# A nanobody against EIICB-Glc from Trueperella

The nanobody covers a surface of EIICB-Glc from Trueperella made up of an exposed strand edge, a neighbouring helix and the loop that follows it. All structures and effects described here come from computation, not from experiment.

Target sequence, possibly a single domain of the protein: MDIGGLLAALGGAENIRSVEGALSRIRVGLHDKNLVDGEALRELGVIGVVLQHDAVQVILGAGAEQTAVELAKCVSQLPS

Starting nanobody: QVQLVESGGGLVQAGGSLRLSCAASGSFDSIDDMGWYRQAPGKQREVVATSDSGGRPNYADSVKGRFTISRDNDKNTVDLQMNNLKPEDTADYYCRAFVRLGRYRFELYWGQGTQVTVSS

Predicted structure:
């Protein structure tokens, strides 16, 4: 999974409040859900997207839990 | 549940020094990044200094050479030594940590902030 592309599609690291992986999906807590680029997510090959009030669930299938770890590493290392 | 508690803010004359401290407490696996941000009235919040889990610092250009960040992984604290303070350093200072709560669960936490006022 292109983690840089995923991060950009979620509105960048500054838009992310939390990351949680569970089996086939990740749940990403967001400051502004309107920054989520659903077309970019589809182009990355995600299985599904469920946009919520303060989060997005991205259905990735196998490897979602490792993707959550990798995404969190990218988010945690940003000065803004 | 994680709490970040700042201390050490106050009023100081220009050229003086202050040391800010932030302690993380609660239930968590580890803390990835810890750092200090500030917000002056009418301005956007900006990064001051960050420290990764290995203690590697990064500083905003405006504070390089004057501020030193240090981290104690045994106490889960991050400190900011502020020397040669200037009136433009006046701001609310916030601790920020990105915390691993479980194997696949990560959350961002902010402290309540501590005020630093530098008078001329």
């Amino acid at each position: 999974m292109d983690i840089g592309g995923l991060l950009a599609a979620l509105g960048g690291a500054e838009n992310i409040r939390s990351v949680e992986g569970a089996l086939s999906r990740i749940r990403v807590g967001l400051h502004d859900k309107n920054l989520v680029d659903g077309e970019a997510l589809r182009e990355l090959g995600v299985i599904g997207v469920v946009l919520q009030h303060d989060a997005v669930q991205v259905i990735l299938g196998a490897g979602a839990e490792q993707t959550a770890v990798e995404l969190a590493k990218c988010v945690s290392q940003l000065p803004s | 549940q994680v709490q970040l508690v700042e201390s050490g803010g106050g009023l100081v004359q220009a050229g003086g020094s202050l040391r800010l401290s932030c302690a993380a407490s609660g239930s968590f696996d580890s803390i990835d990044d810890m750092g200090w941000y500030r917000q002056a009235p009418g301005k956007q919040r900006e990064v001051v200094a960050t420290s990764d889990s290995g203690g590697r610092p990064n500083y905003a250009d405006s504070v390089k050479g004057r501020f030193t960040i240090s981290r104690d992984n045994d106490k889960n604290t991050v400190d900011l030594q502020m020397n040669n303070l200037k009136p433009e350093d006046t701001a609310d200072y916030y601790c920020r940590a990105f915390v691993r709560l479980g194997r696949y669960r990560f959350e961002l936490y902010w402290g309540q902030g501590t005020q630093v006022t530098v008078s001329s």

Numbering is sequential along each chain and follows no antibody scheme. In CDR3, the backbones of binder Tyr104, Phe106 and Leu108 hydrogen-bond to those of target Gly21, Val19 and Arg17, as adjacent β-strands do. Binder Phe98 lies against the helix, and Asp32 and Asp33 of CDR1 meet its end at target Ser76. All substitutions are in the binder, and each mutant is compared with the parent sequence, the best design up to that point.

## Asp33→Asn

Asp33→Asn improves predicted binding and enters the parent sequence. Aspartate only rests against target Ser76, whereas asparagine also hydrogen-bonds to its backbone, although binder Asp32 loses its contact there. A neutral amide probably suits the exposed carbonyls at a helix end better than a negative charge does.

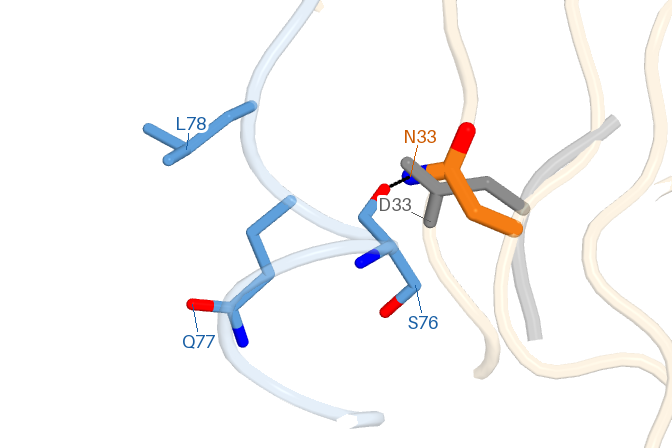
Asp33→Asn near target Ser76, Gln77 and Leu78, with the old side chain gray, the new one orange and target residues blue. Here and below, any dashes link polar atoms that lie close in one sampled model; the text counts only contacts that most of the models share.

## Tyr104→Asn

This mutant scores far below the parent and is dropped. Tyrosine pairs with the backbone of target Gly21 and covers Gly21, Glu65 and Val69. With asparagine, no reliable binding arrangement emerges, perhaps because a short polar group cannot cover that patch.

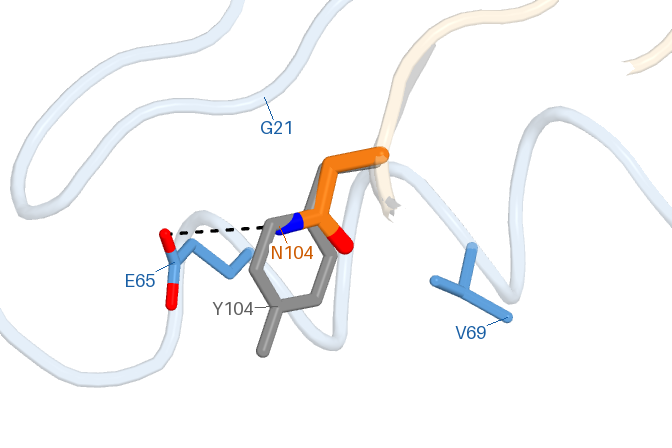
Tyr104→Asn with target Gly21, Glu65 and Val69.

## Asp52→Ser

Predicted binding is essentially unchanged by Asp52→Ser in CDR2, so the parent stands. Neither side chain keeps up a contact with the target.

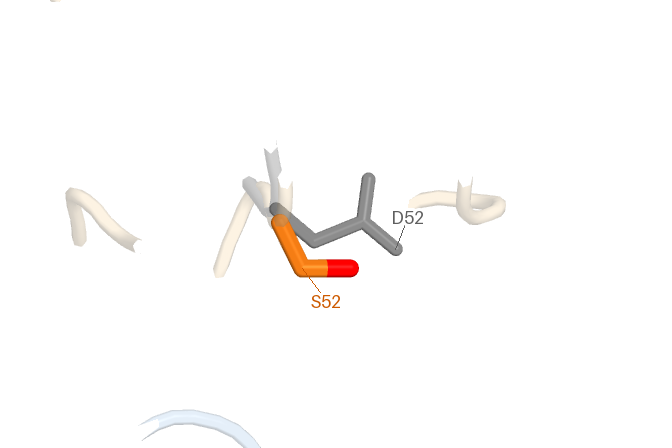
Asp52→Ser, with no target residue near enough to draw.

## Phe106→Tyr

With Phe106→Tyr, the mutant is expected to be a weaker binder, and phenylalanine stays. Both residues pair with the backbone of target Val19 and lie against Val69 and Ala72, so the contacts do not explain the decline.

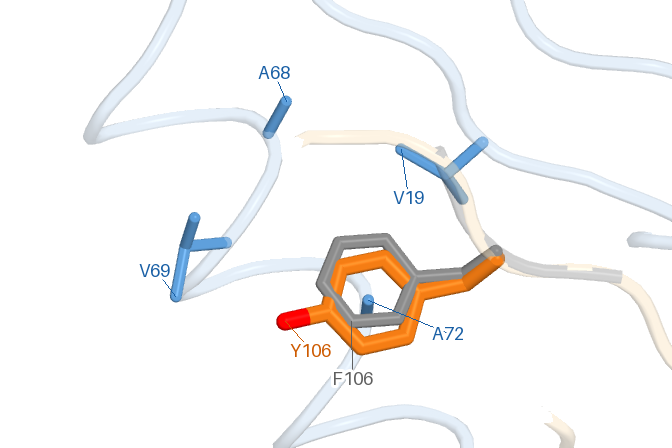
Phe106→Tyr among target Val19, Ala68, Val69 and Ala72.

## Arg105→Pro

Arg105→Pro greatly reduces predicted binding and is rejected. Arginine lies alongside target Glu20, while the mutant has no dependable modelled position on the target. Proline lacks a backbone NH and restricts the chain, so it may distort the paired CDR3 strand.

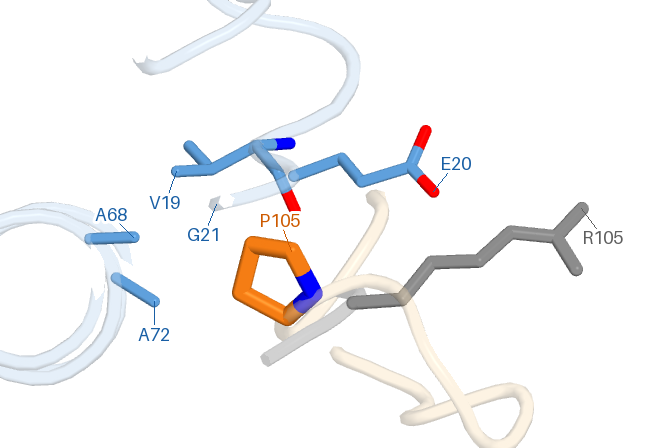
Arg105→Pro, overlaid on the parent's pose, with target Val19, Glu20, Gly21, Ala68 and Ala72.

## Phe106→Met

The Phe106→Met mutant scores below the parent and is set aside. It keeps the backbone bond to target Val19 and the contact with Ala72, but trades Val69 for Ser76. Binder Val47 also leaves target Pro79. A flexible chain seems to fit this stretch of helix less well than a flat ring.

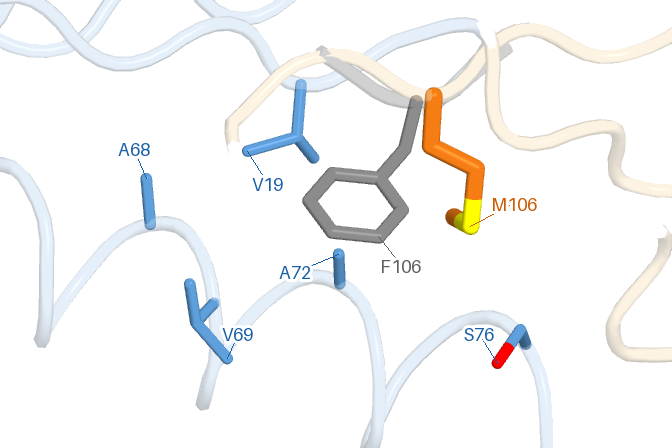
Phe106→Met with target Val19, Ala68, Val69, Ala72 and Ser76.

## Tyr104→Met

Predicted binding is reduced by Tyr104→Met, which is not kept. Methionine preserves tyrosine's contacts, and binder Arg103 gains a salt bridge to target Glu65, but binder Phe106 loses target Val69. Taken with the asparagine mutant, this suggests that nonpolar bulk helps and an aromatic ring helps more.

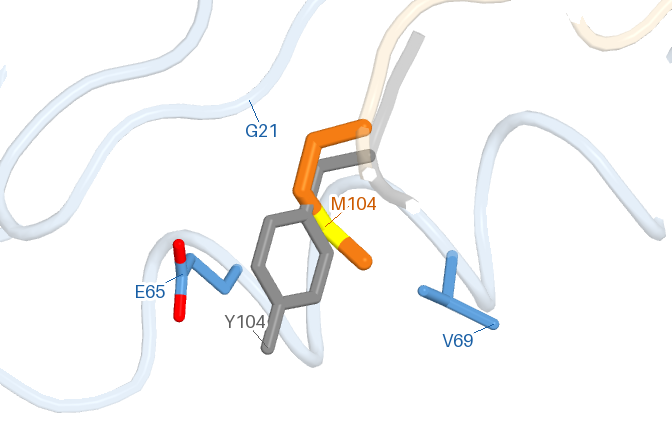
Tyr104→Met beside target Gly21, Glu65 and Val69.

## Leu108→Glu

Leu108→Glu gives a stronger predicted binder, which becomes the parent. Glutamate retains leucine's backbone bond and contact with target Arg17, and also reaches target His31 with a hydrogen bond. The nanobody shifts, separating its Val47 from target Pro79 and its Phe98 from target Ser76. An acid plausibly suits this polar, basic corner better than leucine.

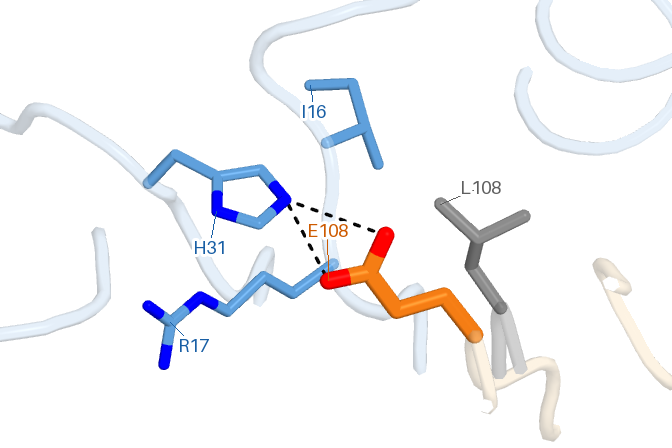
Leu108→Glu with target Ile16, Arg17 and His31.

## Arg96→Ser

Arg96→Ser scores far below the parent and is discarded. In the parent, this CDR3 arginine hydrogen-bonds to the backbone of target Ile16, and without it the complex cannot be modelled with confidence. Serine is probably too short to span the gap, though arginine may also support the loop's shape.

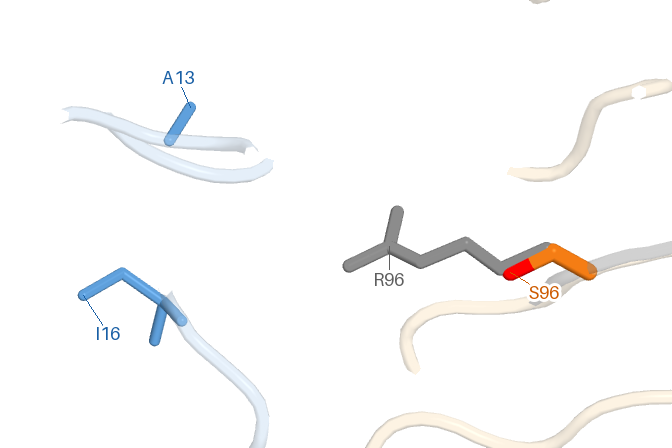
Arg96→Ser, superposed on the parent's pose, with target Ala13 and Ile16.

## Glu107→Tyr

Glu107→Tyr scores about level with the parent, so glutamate remains. Tyrosine keeps the contact with target Ser18 and extends to Glu20, where it forms a hydrogen bond. That bond may be too exposed to water to add much.

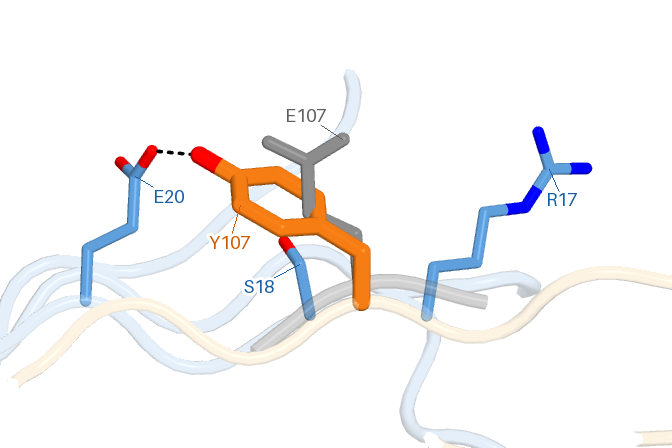
Glu107→Tyr over target Arg17, Ser18 and Glu20.

## Asp52→Ser and Ser53→Arg

Together, Asp52→Ser and Ser53→Arg improve predicted binding, and both are carried forward. Asp52 grazes target Gln77, Ser52 grazes Ser76 and Gln77, and neither residue at 53 makes a lasting contact. Elsewhere, binder Val47 meets target Ser80 and binder Asn58 meets target Pro79. A more positive CDR2 may suit this acidic target. Asp52→Ser was neutral alone, but in an earlier parent, so the credit cannot be assigned.

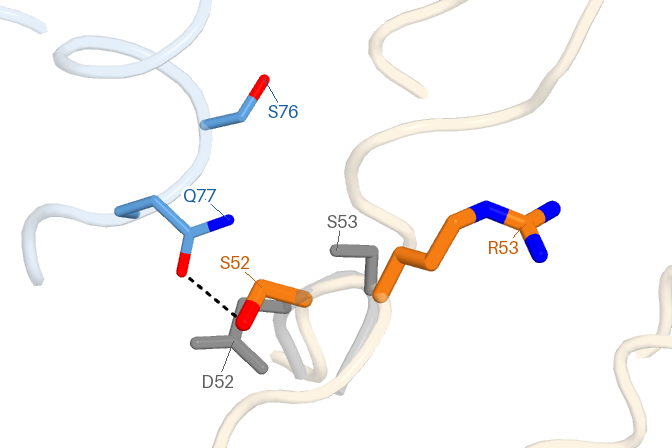
Asp52→Ser and Ser53→Arg with target Ser76 and Gln77.

## Glu107→Asp

Shortening Glu107 to aspartate reduces predicted binding, and the parent is retained. Glutamate rests on target Ser18, while aspartate only brushes Arg17 and Ser18. Since tyrosine is tolerated, reach seems to matter more than charge.

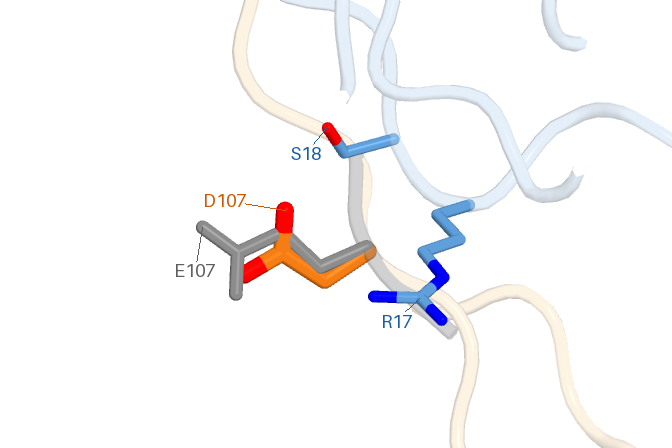
Glu107→Asp near target Arg17 and Ser18.

## Phe106→Tyr

In the current background, Phe106→Tyr scores above the parent and is adopted. Both rings touch target Val19, Val69 and Ala72, and the backbone pairing holds. Binder Tyr37 gains a contact with target Glu14, and binder Arg96 re-forms its bond to the target Ile16 backbone. The same substitution scored lower earlier, so its value appears to depend on how the intervening changes seat the nanobody.

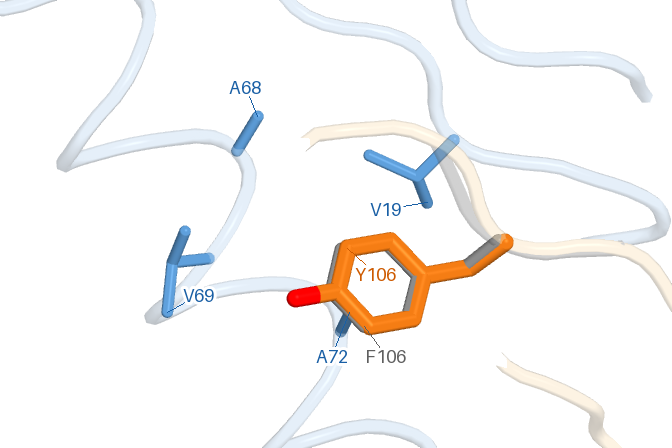
Phe106→Tyr with target Val19, Ala68, Val69 and Ala72.

## Asn58→Asp and Tyr106→Phe

The mutant combining Asn58→Asp and Tyr106→Phe is expected to be a much weaker binder, and neither change is kept. Position 58 in CDR2 moves from target Pro79 to Leu78. Position 106 keeps its partners, and binder Phe98 gains target Ile16 and Ser18. Undoing the tyrosine probably contributes and the added charge may too, but their shares are unknown.

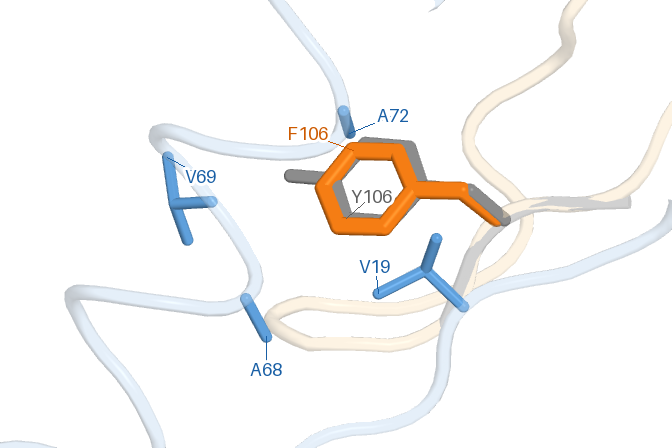
Tyr106→Phe with target Val19, Ala68, Val69 and Ala72.

## Asp32→Asn

Predicted binding falls sharply with Asp32→Asn, so aspartate stays. Aspartate hardly meets target Ser76, whereas asparagine hydrogen-bonds to the backbone of target Ala72. Binder Thr50 bonds to the target Ser76 backbone, and binder Val47 and Asn58 reach target Leu78, but binder Asn33 loses its bond to Ser76. The new contacts may reflect a less favorable seating of the loops.

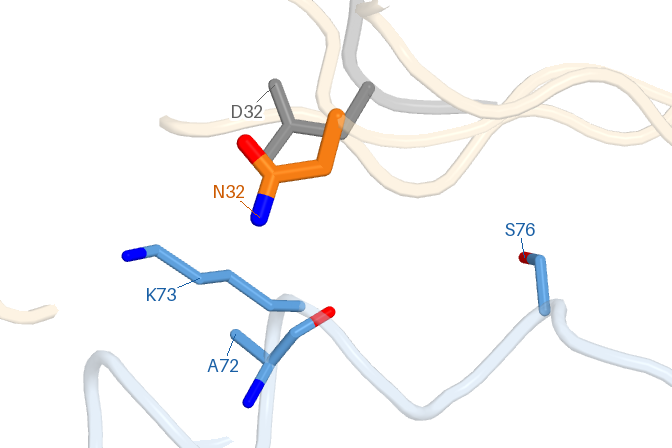
Asp32→Asn with target Ala72, Lys73 and Ser76.

## Asn33→Ile

Asn33→Ile scores well below the parent, a large drop, and is abandoned. Isoleucine still touches target Ser76 but cannot hydrogen-bond through its side chain. Binder Thr50 gains target Leu78, while binder Tyr37 loses its contact and hydrogen bond with target Glu14. A branched, nonpolar group may sit poorly against the helix end.

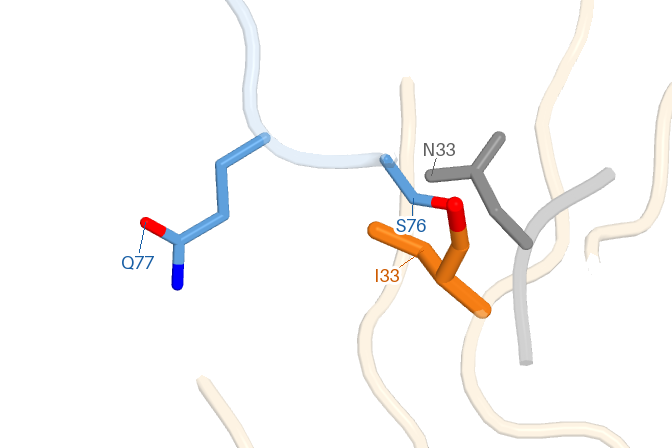
Asn33→Ile beside target Ser76 and Gln77.

## Asn33→Gln

Predicted binding is improved by Asn33→Gln, giving a new parent. Glutamine stays against target Ser76 without asparagine's backbone bond, and binder Arg53 gains a contact with target Leu78. That bond therefore appears dispensable, and the longer amide may let CDR2 settle closer.

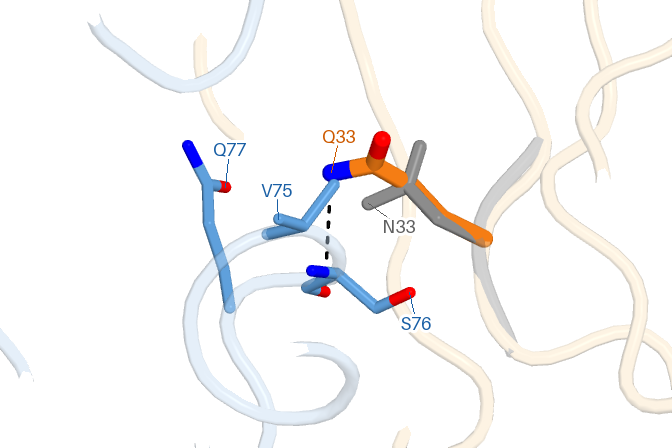
Asn33→Gln with target Val75, Ser76 and Gln77.

## Ser52→Ile

Ser52→Ile makes a weaker predicted binder and is not adopted. Serine by now hydrogen-bonds to the backbones of target Ser76 and Gln77, and isoleucine replaces those bonds with packing against Gln77 and Leu78. Binder Arg53 loses target Leu78, and binder Tyr106 loses its packing with target Val19. The added bulk probably holds the surfaces apart.

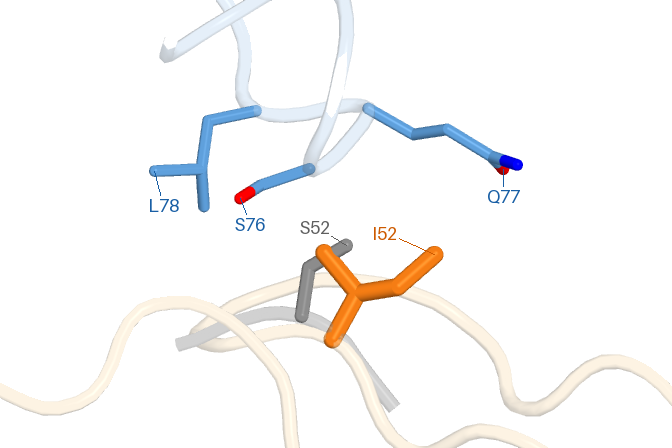
Ser52→Ile with target Ser76, Gln77 and Leu78.

## Gln33→Thr

The Gln33→Thr mutant scores far below the parent, which keeps glutamine. Contact with target Ser76 survives, but binder Asp32 and Arg53 leave target Leu78, and binder Asn58 loses a hydrogen bond to target Gln77. Threonine and isoleucine both branch at the β-carbon, suggesting that this shape is the problem.

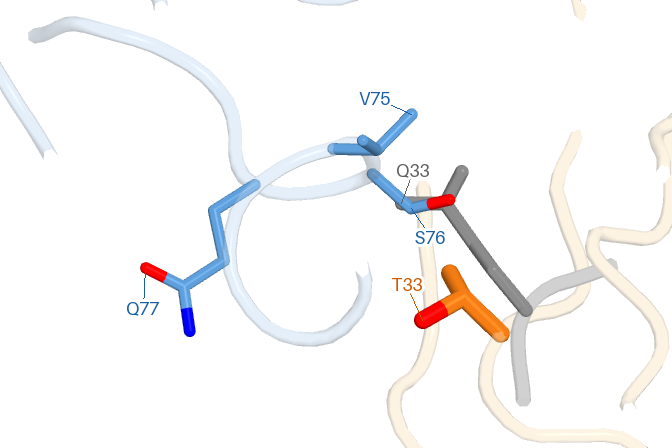
Gln33→Thr near target Val75, Ser76 and Gln77.

## What this target favors

The best design differs from the start by Asp33→Gln, Asp52→Ser, Ser53→Arg, Phe106→Tyr and Leu108→Glu. It scores far above the starting nanobody, and its interface is modelled with confidence.

Final nanobody: QVQLVESGGGLVQAGGSLRLSCAASGSFDSIDQMGWYRQAPGKQREVVATSSRGGRPNYADSVKGRFTISRDNDKNTVDLQMNNLKPEDTADYYCRAFVRLGRYRYEEYWGQGTQVTVSS

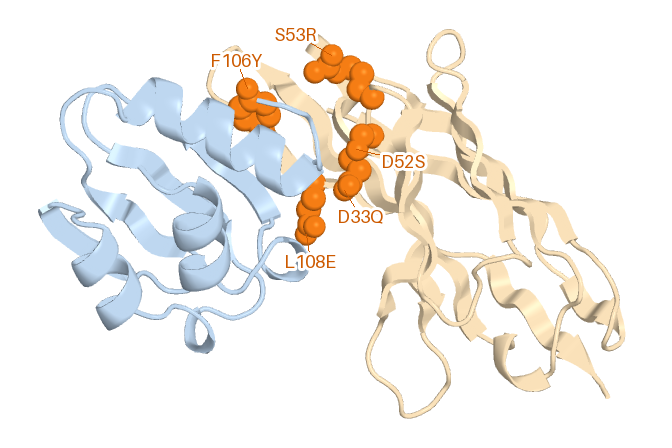
The final complex, with the target pale blue, the binder pale orange and side chains that differ from the start as orange spheres.

The predictions favor a CDR3 strand paired with target Arg17, Val19 and Gly21, with aromatic side chains covering the adjacent helix. Binder Tyr104 covers target Glu65 and Val69, Tyr106 covers Val69 and Ala72, and Phe98, never varied, covers Ala72 and Val75. The choice between tyrosine and phenylalanine at 106 depends on the background. They also favor glutamate at binder position 108, facing target Arg17 and His31, a side chain long enough to reach target Ser18 at 107, and keeping Arg96.

Around target Ser76 to Leu78, the models prefer an unbranched neutral amide at binder position 33, ideally glutamine, a small polar residue at 52, and the original Asp32. Binder Arg53 and Asn58 contact this loop too, though neither was tested alone.

The predictions argue against proline in the paired strand, non-aromatic replacements at binder positions 104 and 106, β-branching at 33 and hydrophobic bulk at 52. An extra hydrogen bond does not by itself ensure better predicted binding, so each substitution is best judged by its effect on the whole interface.